Client: The target is dihydropteroate synthase from Candidatus Kinetoplastibacterium: MDKKFQCGRFEFSLNRPIVMGIINVTPDSFSDGGAYSSIDAAIEHAYKMIDDGVDILDIGGESSRPGSDRVSTSEELKRLLPLIESLKDCGVPLSVDTYKPDVMKSVIDMNVDMINDICGFTLPGSLETVSSSNCGLCVMYMNGDINNMHNCFPDMNVVREANIFFTKQLNRLLKYNSNIKDRIVLDPGLGFGKTIEQNYYLINQLEKLKVFSCPLMIGASRKSMIGKLVDRSVSERLCASVSCALISVMYGANIVRVHDVAETVDSLKILNAIKQGSYTHEAG

The starting design is a 65-residue minibinder: RRKRFRGLNPEDRKKFKLAEAIIELVFGDDDLDDDEIEELIDLYMELYDNLNAEQVQEMKDVVNQ

Co-folded model of the target and the binder:
């Protein structure tokens, strides 16, 4: 069956992989290396990603990395709103990476297309806030909470726990709107309260997470699970990150959240050509 | 209406009926408490582990009709 993902003003076929490009607007994110600390630089990067073939732009104003300071609602909005305003007519859906209901409300009022919540809409007010929107909703499984997830790595069946969490949140979301399922994406939350072994196991077992036919998102790009495996610094993880995204798609991921858009798009074009068993190039 | 799987022995048919019941409970109007959700997921995981790839695909097709 040809499944669709409704993402605000946009609709995606799930017959092909979707590339989500990461744009961080934080003063000291080592993933952006300070290159995106200004709004002008972030806008330029966004348009480069669009030229490179990105499907969704994911904008974040607060880092989830170990040791990062929490950011107030007002500071987060100060970082996000100018970029959203500049990109609202850019031609691809805008996703906002936030767990705060007050931030969600503000960005929804600016007609963003997707909310990507690392807390899985568990904070009070989150479900109410997003259920009245048309946004795509990424429900991410975090083991622990935002304050302790980097320090808590329980020995558990992570696939089982992810399925329990997704079922709980789907049940709650469906009570608000029976049609909301077409707007939901599930993310097992690689690196959010999980060991490196558990992160790879989640990818290995992605098919077990498809019980509800919601699209799956995988975000492994440049993370420590890659760096510790290949013994490389953040700036040297490009090839391994693209490989992980490609393999995740082969194991059942529908959306890959990446820093390296052009390279990931290229890898997915190769995958598509191989899966079709033939290549047709239209002359342009 | 969801289709029943054909050609399965009686025990496998019981497992598929449980999978259908799980989906109706999750997506129906019934409220589920945490214990019920955990039991349903445990049944799903056990069922998944005891089926071959073709049977898993048939179960998913029934669930997603």

How does it sit?

Consultant: Every structure and outcome here is predicted, not measured. The binder's second helix supplies most of the interface. Its I37, I41, Y44, M45 and Y48 lie along target helices around I164 and K208, while its D34, E38, D42 and D49 form salt bridges with target K168, R160 and K208. The first helix reaches target L174 and F212, and the third meets target E207 and S213.

Client: The first trial puts D to S at position 33 and V to R at position 56 of the binder. What happens?

Consultant: Neither D33, in a loop, nor V56, in the third helix, has a steady target contact. The variant comes out ahead in the prediction and becomes the parent sequence. The new residues make no lasting contact either, and binder Y44 loses a hydrogen bond to the target backbone, so the contacts leave the gain unexplained.

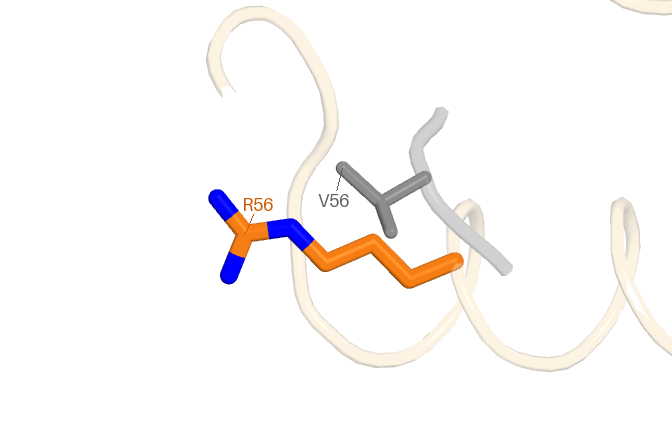
V to R at position 56, with the old side chain gray and the new orange; target residues, blue in close-ups, are too distant to appear. In every panel, a dashed line is a polar contact in that particular model; only those that persist from model to model count as bonds in the text.

Client: What about K to S at position 60 and Q to W at position 65?

Consultant: K60 pairs with target E207, while the terminal Q65 has no partner. Computed binding is about level, so the parent sequence stays. The binder shifts, and W65 settles against target L170, L174, K181 and F212. That added packing may be offset by losses that include the salt bridge.

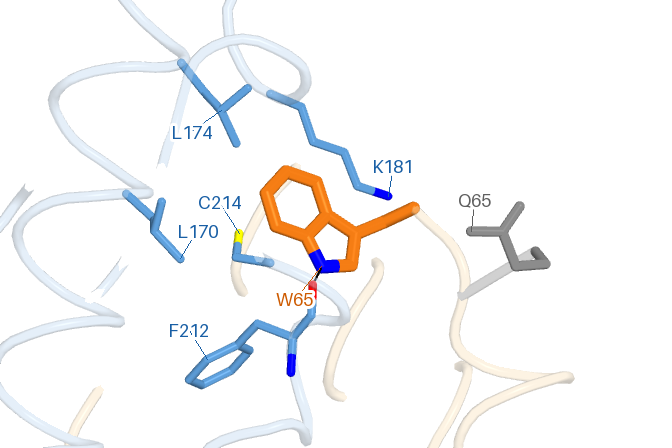
Q to W at position 65 beside target L170, L174, K181 and F212, with the old binder overlaid on the new pose.

Client: And I to V at position 41, Y to F at position 48 and K to F at position 60?

Consultant: I41 rests on target N163 and I164, Y48 on target E207 and K208, and K60 has its salt bridge. This design is expected to be a stronger binder, and all three replacements carry forward. V41 and F48 keep the same partners, while F60 lies against target E207, K210 and V211, and binder Y44 regains its hydrogen bond. A ring may suit the nonpolar parts of those side chains, though no replacement is tested alone.

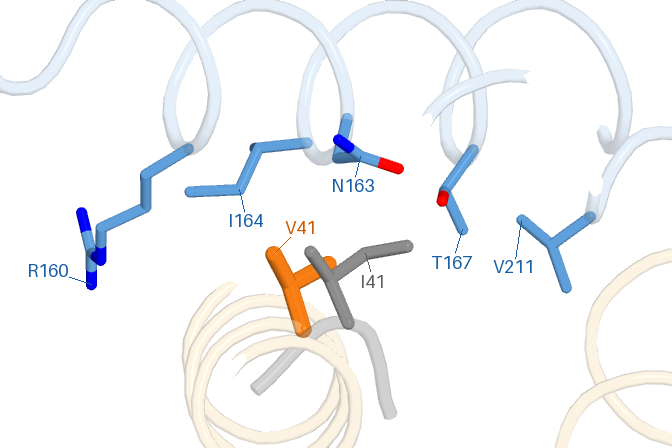
I to V at position 41, near target N163, I164 and T167.

Client: How about V to E at position 41, F to Y at position 48 and R to D at position 56?

Consultant: V41 and F48 pack as just described, and R56 grazes target E207. Predicted binding hardly changes, and the parent sequence is kept. However, the binder adopts a different pose in which none of the new residues steadily touches the target, so this says little about whether the original site accepts glutamate.

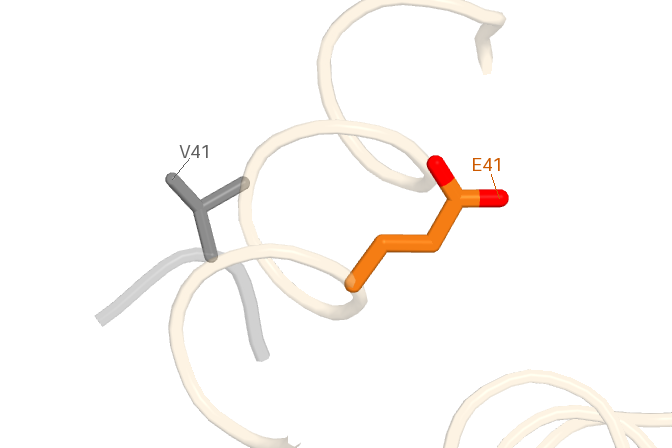
V to E at position 41, with the old binder overlaid on the new pose and no target residue in range.

Client: What follows from D to E at position 31 and L to P at position 47?

Consultant: Loop residue D31 pairs with target K175; L47, in the second helix, has no steady target contact. Computed binding goes down, and the pair is dropped. The binder sits differently, with P47 against target T167 and N171. Proline lacks the backbone hydrogen that a helix relies on, so it may disturb the main binding helix.

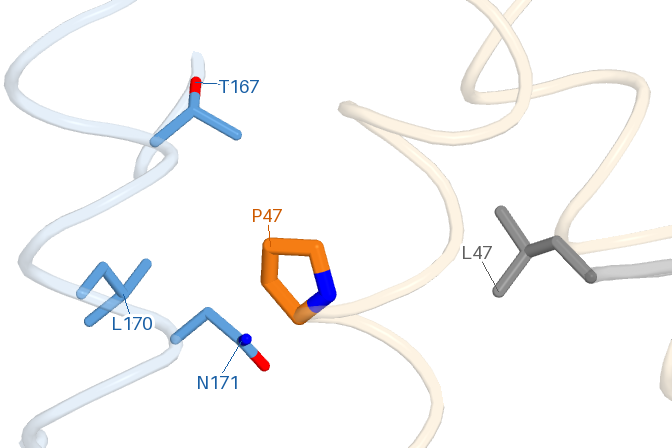
L to P at position 47 near target T167, L170 and N171, with the old binder overlaid on the new pose.

Client: And G to A at position 7 with D to E at position 29?

Consultant: Both are loop residues without a regular target partner. The prediction is essentially unchanged, as is the parent sequence. Neither new side chain engages the target, and binder F27 loses its packing with target L174 and F212 at no evident cost.

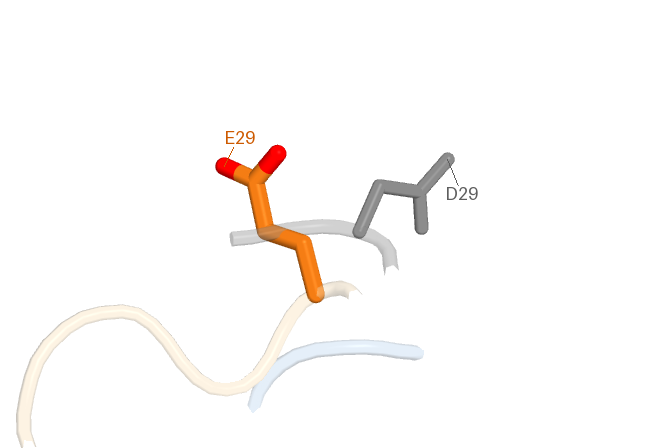
D to E at position 29, with no target residue close enough to show.

Client: What about F to Y at position 27 and N to T at position 52?

Consultant: F27, in the first helix, lies against target L174, K181 and F212; loop residue N52 has no partner. Computed binding holds about steady, and neither replacement is kept. Y27 still meets target L174 and K181, suggesting its hydroxyl is tolerated but adds little here.

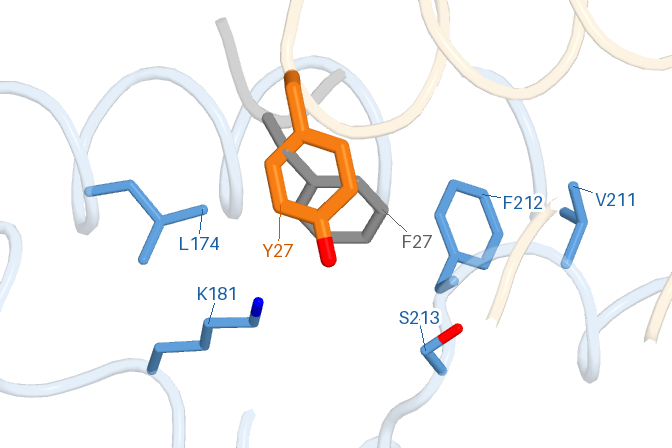
F to Y at position 27, beside target L174, K181 and F212.

Client: Suppose we have V to L at position 41, D to F at position 49 and F to L at position 60?

Consultant: V41 touches target N163 and I164, D49 pairs with target K208, and F60 covers target E207, K210 and V211. The variant comes out behind in the prediction and is set aside. In a shifted pose, L41 also reaches target F212, F49 meets target E207, K208 and V211, and L60 meets target V211 and S213. The new packing probably fails to repay the lost salt bridge and the ring at position 60.

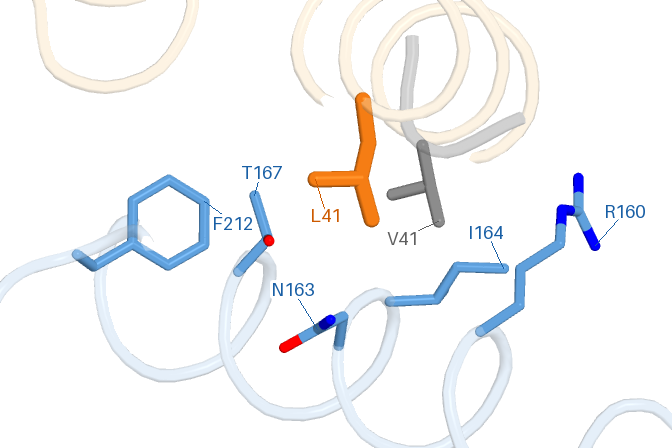
V to L at position 41, among target N163, I164 and F212.

Client: And L to P at position 18, F to Y at position 27 and D to E at position 31?

Consultant: L18, in the first helix, has no steady target contact. F27 lies on target L174, K181 and F212, and D31 pairs with target K175. The combination is predicted to strengthen binding greatly and becomes the parent sequence. Y27 keeps target L174 and hydrogen-bonds to the backbone of target F212, while P18 and E31 make no lasting contact. Binder I22 now reaches target V211 and F212, and binder L25 reaches target N171. The proline may let the first helix settle differently, since the other two replacements bring no gain in earlier combinations, but its effect is not isolated.

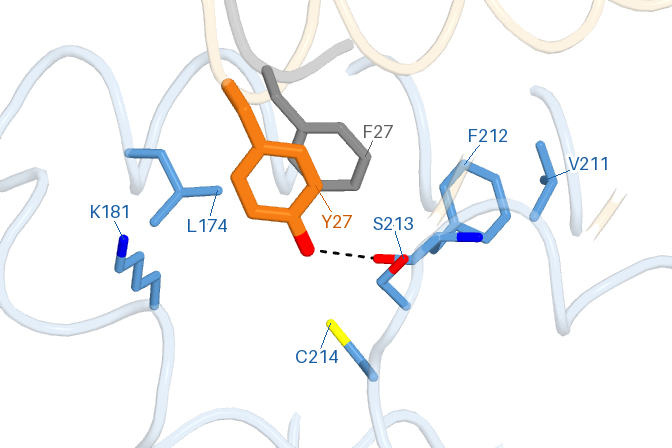
F to Y at position 27, with target L174, V211, F212 and S213.

Client: What of I to V at position 23, L to V at position 25 and N to A at position 64?

Consultant: In the first helix, I23 brushes target V211 and S213, and L25 contacts target N171 and K175. In the third, N64 hydrogen-bonds to target K210 and S213. The prediction is roughly a tie, so the parent sequence stands. V23 and A64 only skim the target, but V25 packs against target T167 and N171, perhaps compensating for the lost bonds.

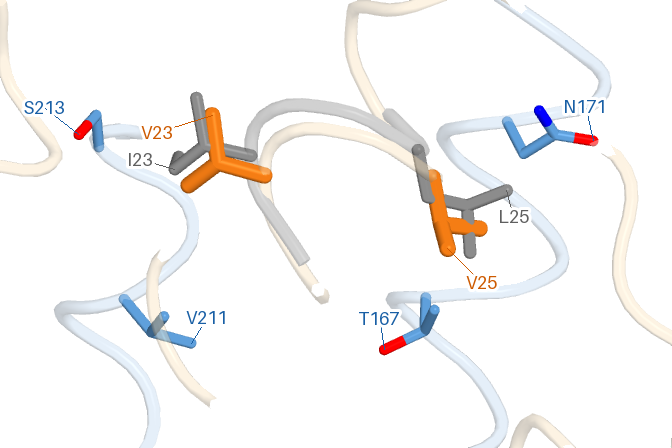
L to V at position 25 and I to V at position 23, near target T167, N171, V211 and S213.

Client: How about R to K at position 2, D to E at position 29 and D to L at position 30?

Consultant: All lie in loops. R2 has no partner, both aspartates graze target K175, and D30 also grazes target N171. This is expected to be a much weaker binder and is discarded. The pose changes, with E29 pairing with target K208 and L30 against target N157 and R160. Even lightly touching loops may influence placement, though the responsible replacement is unclear.

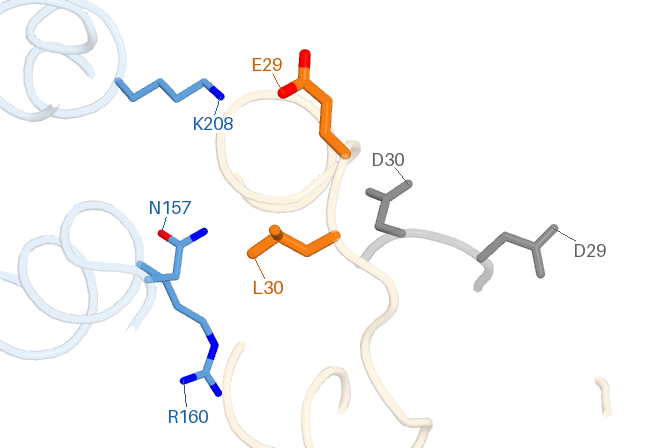
D to L at position 30 and D to E at position 29 near target N157, R160 and K208, with the old binder overlaid on the new pose.

Client: And A to I at position 19, I to M at position 22 and D to F at position 34?

Consultant: In the first helix, A19 brushes target V211, and I22 rests on target V211 and F212. D34, in the second, pairs with target K168. Computed binding goes down sharply, so the parent sequence stays. I19 adds no contact, M22 keeps only target F212, and F34 trades the salt bridge for target I164. Backbone hydrogen bonds to target K175 also vanish. Poorer first-helix fit and lost charge pairing may both contribute.

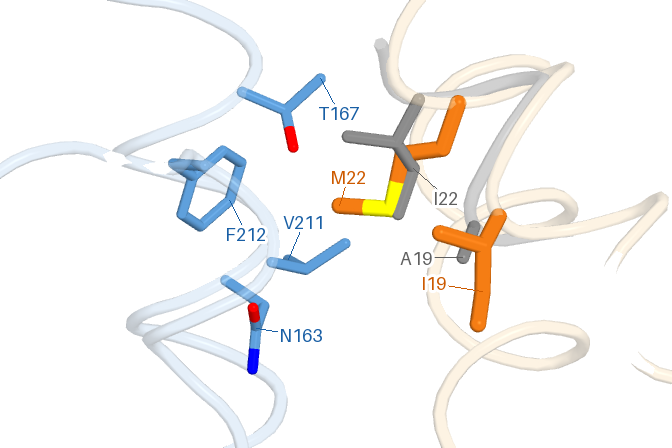
I to M at position 22 and A to I at position 19, beside target N163, T167, V211 and F212.

Client: What about D to M at position 30 and Q to M at position 57?

Consultant: D30 lightly touches target N171 and K175, and Q57, in the third helix, skims target K210. Predicted binding stays much the same, and neither is adopted. M30 bonds to target K175 through its backbone, while M57 has no steady contact. Position 30 apparently need not be acidic.

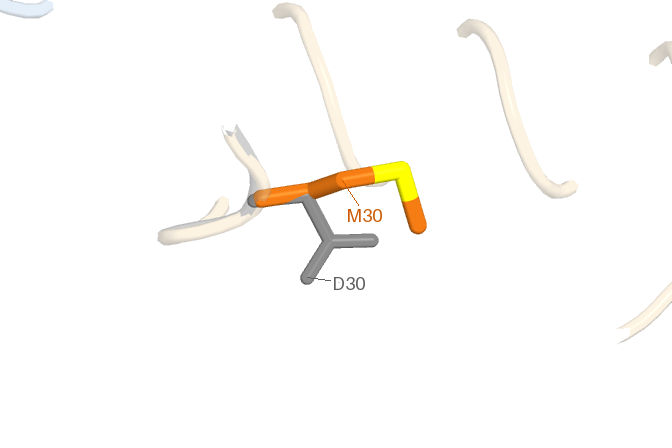
D to M at position 30, with no target residue near enough to draw.

Client: And D to N at position 42 with Y to I at position 44?

Consultant: Both sit in the second helix. D42 forms a salt bridge with target R160, while Y44 lies on target K208 and V211 and hydrogen-bonds to that lysine's backbone. The pair is predicted to weaken binding greatly and is not kept. N42 still hydrogen-bonds to target R160 but lacks the charge, and I44, shorter and without a hydroxyl, scarcely reaches target V211. Either loss could explain the drop.

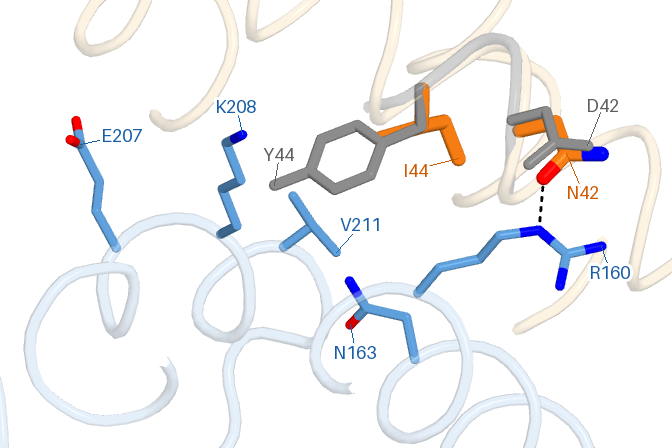
Y to I at position 44 and D to N at position 42, with target R160, K208 and V211.

Client: Which design is best overall?

Consultant: The one from the ninth trial, expected to be a far stronger binder than the start, with a confidently predicted interface: RRKRFRGLNPEDRKKFKPAEAIIELVYGDDELSDDEIEELVDLYMELFDNLNAEQRQEMFDVVNQ

It carries P18, Y27, E31, S33, V41, F48, R56 and F60.

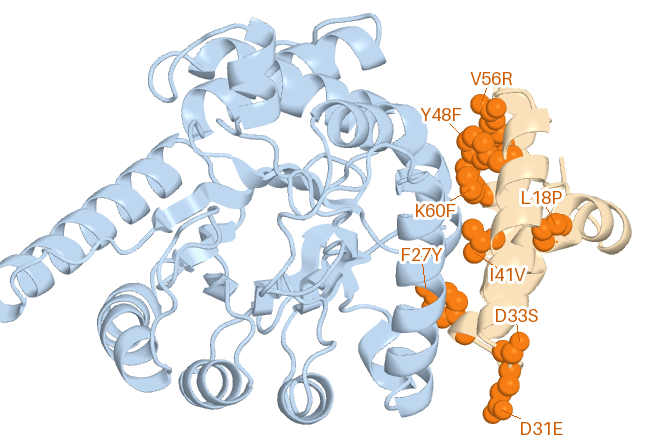
The final complex, with the target pale blue, the binder pale orange and side chains that differ from the start as orange spheres.

Client: So what does this target want from a binder?

Consultant: The predictions favor a nonpolar helical face edged with acids. Binder D34, E38, D42 and D49 match target K168, R160 and K208, while aliphatic I37, V41 and M45 cover the target helix around I164. They favor aromatic rings at binder positions 44, 48 and 60, against target E207 through V211, with tyrosine at 44 for its hydrogen bond. In the first helix, they favor aliphatic residues at 22, 25 and 26, with Y27 reaching the target backbone.

Because the replacements come in groups, each preference is an inference. The predictions argue against proline in the second helix, against swapping the rings at 44 and 60 for aliphatic side chains, and against giving up the acids at 34, 42 and 49.